The target is glutaredoxin: MDFPPNQGLDQEEVTEQVEETIADNDVVLFMKGTELMPQCGYSRRALGLISEHREDFETVDVLESLDEYRVALNEHSGWETIPQTYVDGEFVGGSDILAELEERGELAETLNSA

The starting antibody Fv, with heavy chain (HC) and light chain (LC) each numbered sequentially, is: VH: QVQLVQSGAEVKKPGASVKVSCKASGFTSNLYYIHWVRQAPGQRLEWMGWIFWLNGWTIYDAKFQGRVTITRDTSASTAYMELSSLRSEDTAVYYCARESIYTFKFGVWGQGTLVTVSS VL: DIVMTQSPDSLAVSLGERATINCKSSQSLLYEDYNKNLLAWYQQKPGQPPKLLIYWADTRESGVPDRFSGSGSGTDFTLTISSLQAEDVAVYYCKQSYNLATFGGGTKVEIK

A model of the two together, with the target as the first chain:
């Protein structure tokens, strides 16, 4: 029995994906849009700042399951806001925190602290 | 004093390319984007693409993908926009503009560069 | 893509009177996570680049006279010039920055 392609993930799938992605990757950015087409200035800022200091990192586009990602990410960070950055399994911050770290000259160290 | 100063007007034939420069001065941070926006006579402003000054990351509007190339030379504090395969409808004033990563506003604009494409 | 529609296309207003310009977007420009409307207003005089007036829908740029104000949220936005001056004759553009950048078609403001 063929079903149409899944347009988004259910809550259980998103919760599992978030947990696995955070655990399996050194640096993860949950963002609106993709690396090739980031949406809005806040996700674009986070992506651009991380890209300066890391050539490889994981990005997750949350738009097709936004509500589910907000719930799952809140369980890890205490926040539902997008974007969110994780380093070595730990929440680092949203877009404003990355910009603050860059201005203080601390972002490179933070992203490579593993 | 923060400003963007662009290269002078150009006259081109169809099929040629044009490269417009945009020199930045007075900026104390490299945490900004340079956007390129054009305006044909009597028409609205049309966004073409941007470059992130920090690392050279670019995104282009789909209309210009494949014809536009945005670059920067950090040692000269200059951004460039090159548009290839010019047509008469590419006649426009081309602007560069700076976007801050904090407010997403285009707060500083170059003076504009007229590019005329005529047979 | 986000479509930006301005109205009216042109507007004639007597000196000292109120000018009102409307801008609509095809989708919400409210970035709910930060509670910011990613909408800006620009003024352009003949032969000049655009000049920023308002960002975040309602925040006046430094140096812009307080007769300029912005309002609205989501998909509907308004630029108001409370008492039109001779130097306010220009074309006014809204711009969204929610996804890349898109300008409205412009509103030409003239002295009646």
């Amino acid at each position: 029995m063929d079903f149409p392609p899944n347009q988004g993930l259910d809550q259980e799938e998103v919760t599992e994906q978030v947990e696995e992605t955070i655990a399996d990757n050194d640096v993860v950015l949950f963002m609106k849009g993709t690396e090739l087409m980031p949406q809005c200035g806040y996700s674009r800022r986070a992506l651009g700042l991380i890209s300066e200091h890391r050539e490889d990192f994981e990005t997750v586009d949350v738009l097709e399951s936004l509500d589910e990602y907000r719930v799952a990410l809140n369980e890890h960070s205490g926040w539902e806001t997008i974007p969110q950055t994780y380093v070595d399994g730990e929440f680092v911050g949203g877009s404003d925190i990355l910009a603050e770290l860059e201005e203080r000259g601390e972002l490179a160290e933070t992203l490579n602290s593993a | 004093q923060v400003q963007l100063v662009q290269s002078g007007a150009e006259v081109k034939k169809p099929g040629a390319s044009v490269k417009v420069s945009c020199k930045a001065s007075g900026f104390t941070s490299n945490l900004y984007y340079i956007h390129w926006v054009r305006q044909a006579p009597g028409q609205r402003l049309e966004w073409m693409g941007w470059i992130f000054w920090l690392n050279g990351w670019t995104i282009y509007d789909a209309k210009f993908q494949g014809r536009v190339t945005i670059t920067r030379d950090t040692s000269a504090s200059t951004a460039y926009m090159e548009l290839s395969s010019l047509r008469s409808e590419d006649t426009a004033v081309y602007y560069c503009a700076r976007e801050s990563i904090y407010t997403f506003k285009f707060g500083v604009w170059g003076q504009g560069t007229l590019v005329t494409v005529s047979s | 893509d986000i479509v930006m529609t301005q109205s009216p296309d042109s507007l004639a207003v007597s000196l000292g009177e109120r000018a009102t310009i409307n801008c609509k977007s095809s989708q919400s420009l409210l970035y709910e996570d930060y509670n910011k409307n990613l909408l800006a207003w620009y003024q352009q005089k003949p032969g000049q680049p655009p000049k920023l007036l308002i960002y975040w829908a309602d925040t006046r740029e430094s140096g812009v006279p307080d007769r300029f104000s912005g309002s609205g949220s989501g998909t509907d936005f308004t630029l108001t010039i409370s008492s039109l001056q001779a130097e306010d004759v220009a074309v006014y553009y809204c711009k969204q920055s929610y996804n890349l950048a898109t300008f409205g078609g412009g509103t030409k403001v003239e002295i009646k």

None of these binders has been made or assayed, so every structure and outcome is a prediction.

What does LC L38V, a shortening in CDR-L1, do? The variant ranks better and becomes the best design so far. Leucine only grazes target C40 and Y42, and valine makes no steady contact here, so the benefit is probably indirect. Nearby, LC Y31 moves its hydrogen bond from the backbone of target I82 to that of G41, suggesting that the loop settles differently.

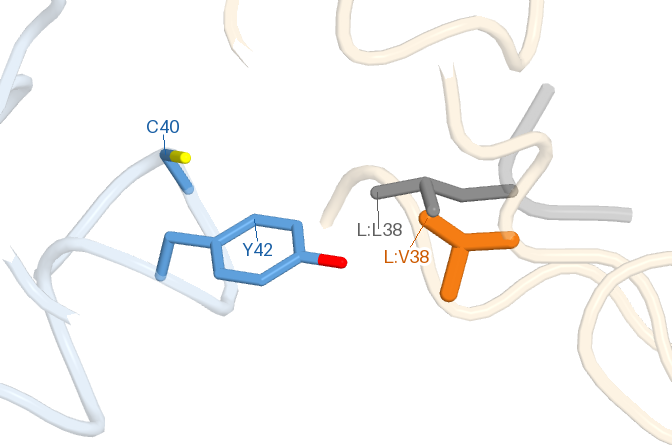
LC L38V beside target C40 and Y42, with the old side chain gray, the new one orange and target residues blue. In every panel, a dashed line is a polar contact in that particular model; the text counts only contacts that most of the models share.

How about HC L31Y in CDR-H1 with HC Y102H in CDR-H3? This pair ranks far worse and is dropped. HC L31 had rested against target E52 and E102, and HC Y102 against target A99 and E103. The variant cannot be placed reliably on the target, so there are no new contacts to tell us which substitution is responsible.

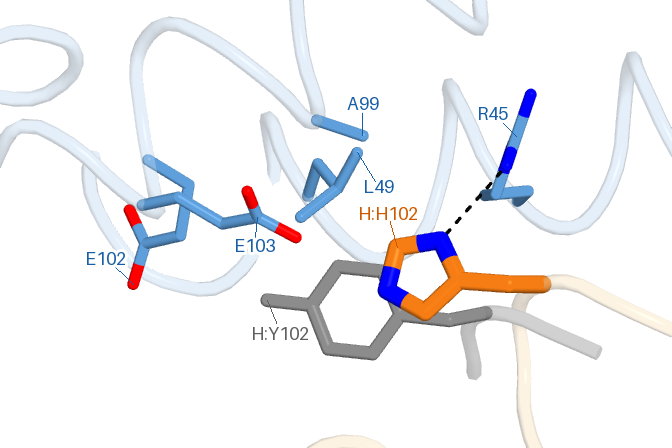
HC Y102H with target R45, L49, A99, E102 and E103.

What if two arginines enter, HC H35R in CDR-H1 and LC K36R in CDR-L1? They are predicted to diminish binding sharply, and neither stays. LC position 36 merely brushes target Y42 either way. HC H35 had lightly touched target R44, and its replacement puts a positive charge close to that arginine, making repulsion a plausible cause.

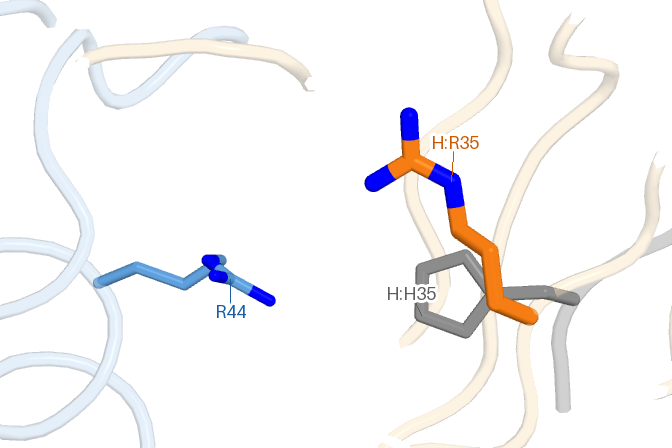
HC H35R with target R44.

What comes of removing two hydroxyls, through HC Y33F in CDR-H1 and HC Y102F? The pair is predicted to boost binding, and both are carried forward. HC F33 lies against target R44 as the tyrosine did. HC F102 keeps the backbone hydrogen bond to target R45 and the contact with A99, while trading E103 for L49. A less polar ring may suit those nonpolar neighbors, though neither substitution is tested alone.

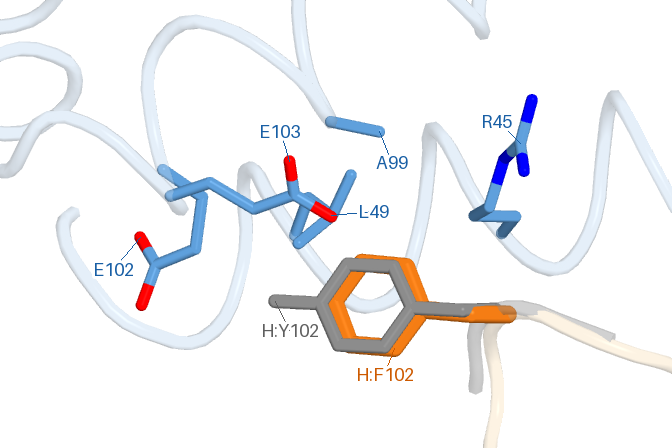
HC Y102F with target R45, L49, A99, E102 and E103.

How does HC W50L fare in CDR-H2? It ranks far worse than the best design so far, so tryptophan remains. The indole had lain against target R44, whereas leucine finds no lasting contact, and HC I59 also loses its hold on target M37. A broad aromatic face probably suits the flat end of arginine in a way leucine cannot.

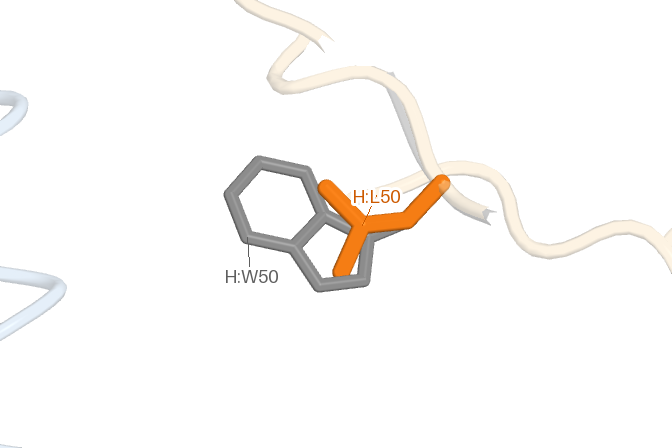
HC W50L, with the old binder laid onto the new pose and no target residue near enough to draw.

And HC F104D in CDR-H3 with LC Y34Q in CDR-L1? The variant ranks worse and is set aside. HC D104 gains a salt bridge with target R45 but gives up the ring's packing against G41 and Y42. LC Q34 still meets target Y42 and bonds to the I82 backbone, but loses tyrosine's contacts with P83, S95 and D96. The new polar links apparently do not repay those losses.

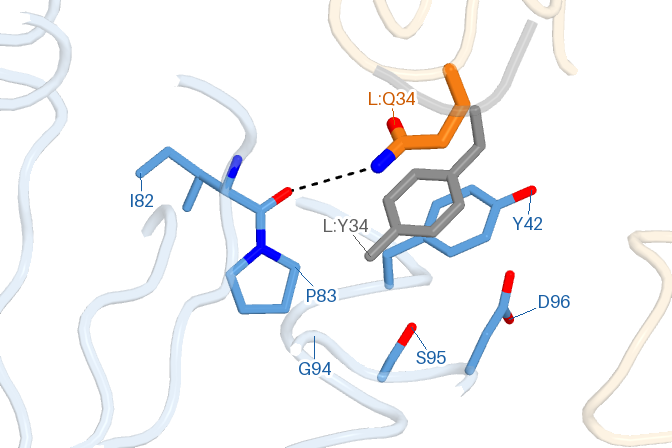
LC Y34Q with target Y42, I82, P83, S95 and D96.

What happens when HC F33I swaps a ring for a branched chain? Predicted binding diminishes greatly, and phenylalanine is retained. With no dependable pose for the variant, the explanation is tentative. Both tyrosine and phenylalanine sit against target R44 here, which suggests that a flat ring matters more than hydrophobicity alone.

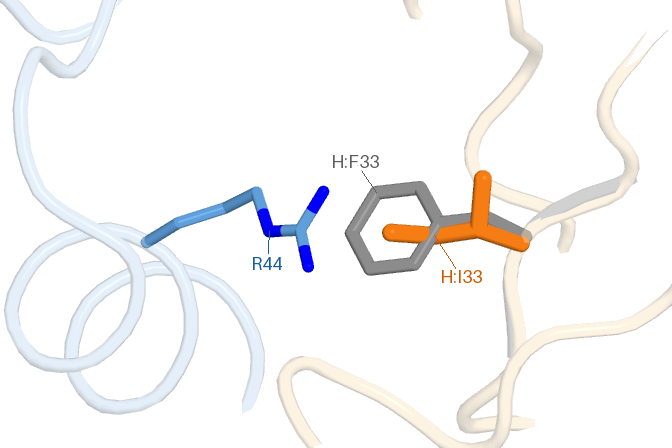
HC F33I near target R44, with the variant laid onto the earlier design's pose.

Where do LC Y31R and LC Y34R take CDR-L1? Together they rank far worse and are discarded. The tyrosines had covered target C40, G41, Y42, P83 and D96, bonding to the backbones of G41 and S95. The new arrangement is uncertain, but two flexible, charged chains may be poor replacements for that packing.

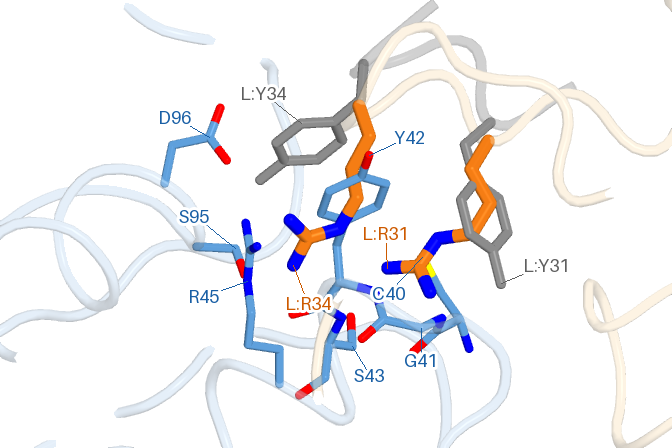
LC Y31R and Y34R laid onto the earlier design's pose, with target C40, G41, Y42, R45, S95 and D96.

What about HC T103D in CDR-H3 with LC Y34N? This variant ranks better, and both substitutions join the best design so far. LC N34 loses tyrosine's contacts with target P83 and S95 but hydrogen-bonds to Y42 and D96, so a short amide seems well matched to these polar groups. HC position 103 has no stable contact before or after, although an indirect contribution cannot be excluded.

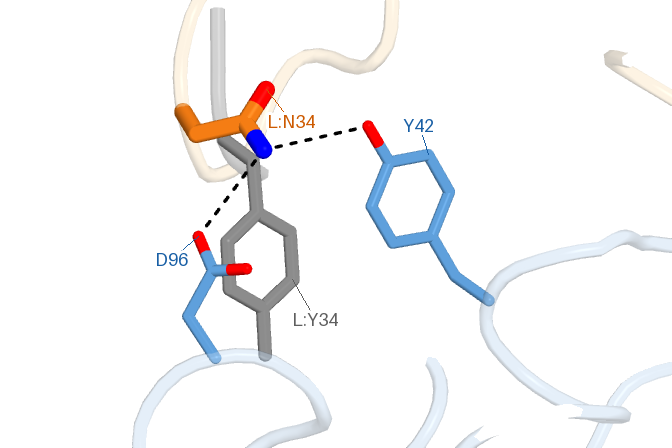
LC Y34N with target Y42 and D96, the old binder laid onto the new pose.

How do two small polar residues, HC W50S and HC I59T, behave in CDR-H2? They are predicted to diminish binding and are not kept. Serine, like leucine earlier, loses the contact with target R44. Threonine leaves target M37 and only skims L36 and P38. HC W57 also slips off target P38 and R44, so the cost may extend beyond the substituted positions.

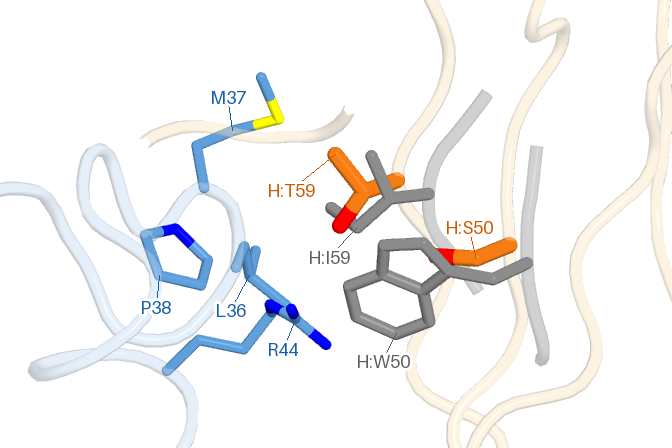
HC I59T and W50S with target L36, M37, P38 and R44.

What does a smaller ring do in the same loop, with HC W57H? The design ranks far worse, and tryptophan stays. It had spanned target P38, R44 and L47, while histidine scarcely reaches E35. The smaller, more polar ring probably cannot cover that patch.

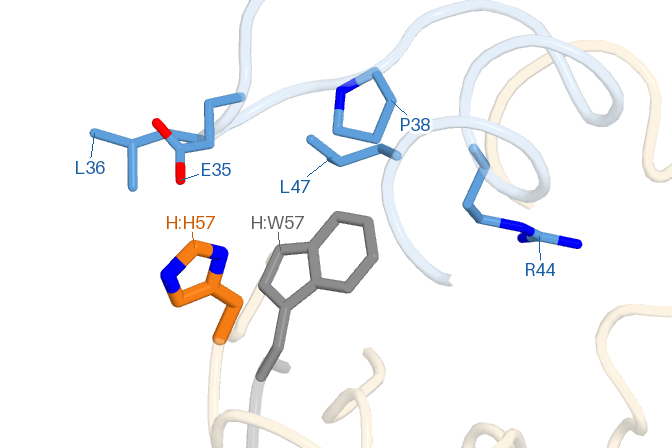
HC W57H with target E35, L36, P38, R44 and L47.

What follows from HC E99L in CDR-H3 plus LC N34W? Binding is predicted to diminish steeply, so both are rejected. Leucine cannot form glutamate's salt bridge with target R44, and bulky tryptophan replaces the amide that bonded to target Y42 and D96. Either could matter, and no trustworthy pose is available to separate them.

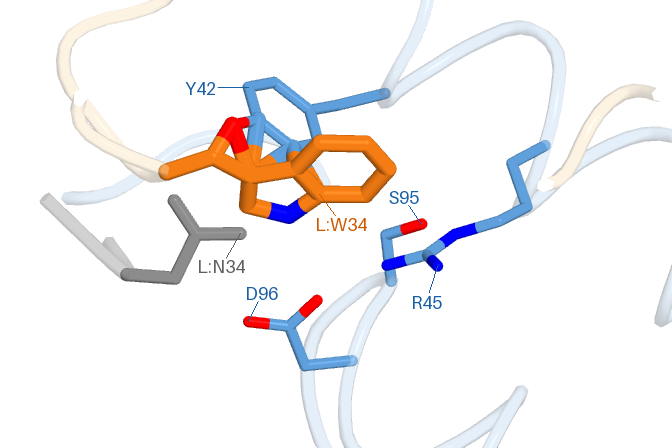
LC N34W with target Y42, R45, S95 and D96.

How do HC F52L in CDR-H2 and HC I101L in CDR-H3 compare with the best design so far? They rank far worse, leaving it unchanged. HC L101 meets target R45, G48 and L49 just as isoleucine did, but HC L52 hardly touches G48, where the ring had rested. Glycine leaves a flat surface that may favor a ring, though the contacts only partly explain so large a drop.

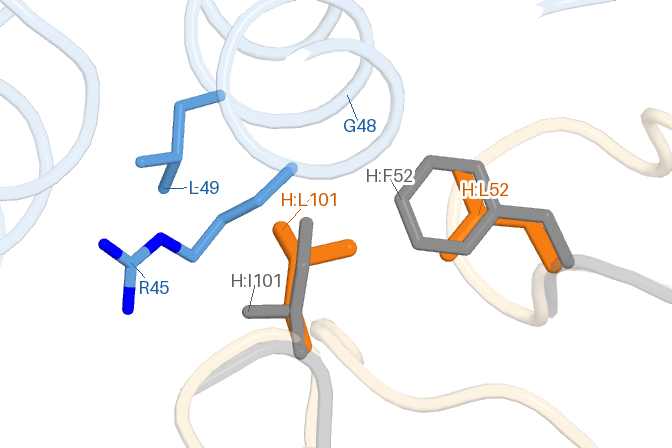
HC I101L and F52L with target R45, G48 and L49.

What is the effect of LC Y98S in CDR-L3? It ranks worse and is not adopted. The backbone hydrogen bond with target G41 survives, but the packing against C40 disappears, suggesting that the ring contributes something of its own.

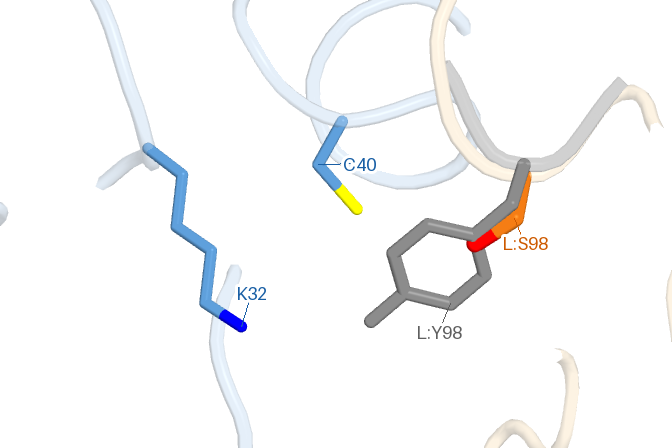
LC Y98S with target K32 and C40.

The best design overall carries HC Y33F, Y102F and T103D with LC Y34N and L38V, and it ranks far better than the start. Its sequence is: VH: QVQLVQSGAEVKKPGASVKVSCKASGFTSNLYFIHWVRQAPGQRLEWMGWIFWLNGWTIYDAKFQGRVTITRDTSASTAYMELSSLRSEDTAVYYCARESIFDFKFGVWGQGTLVTVSS VL: DIVMTQSPDSLAVSLGERATINCKSSQSLLYEDNNKNVLAWYQQKPGQPPKLLIYWADTRESGVPDRFSGSGSGTDFTLTISSLQAEDVAVYYCKQSYNLATFGGGTKVEIK

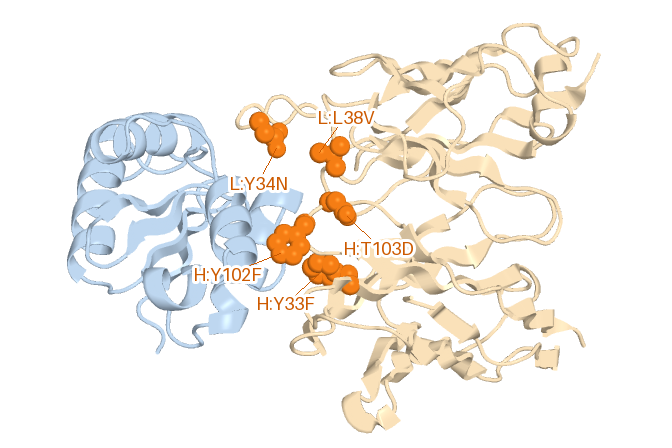
The final complex, with the target pale blue, the binder pale orange and side chains that differ from the start as orange spheres.

So what does this target want from a binder? The predictions favor surrounding target R44 with aromatic faces, from HC F33, W50 and W57, and a countercharge, from HC E99. The evidence is clearest for the three rings, each of which is replaced on its own. Around target G48, L49 and A99, the favored design uses the nonpolar HC F52, I101 and F102. It covers target C40, G41 and Y42 with the rings of HC F104, LC Y31 and LC Y98, and has a compact valine at LC position 38. A short amide at LC position 34 links target Y42 and D96, though its benefit is seen only alongside HC T103D.

The predictions argue against shrinking the rings around target R44 and, less directly, against placing positive charge beside it or putting charged residues in place of the rings over target G41 and Y42.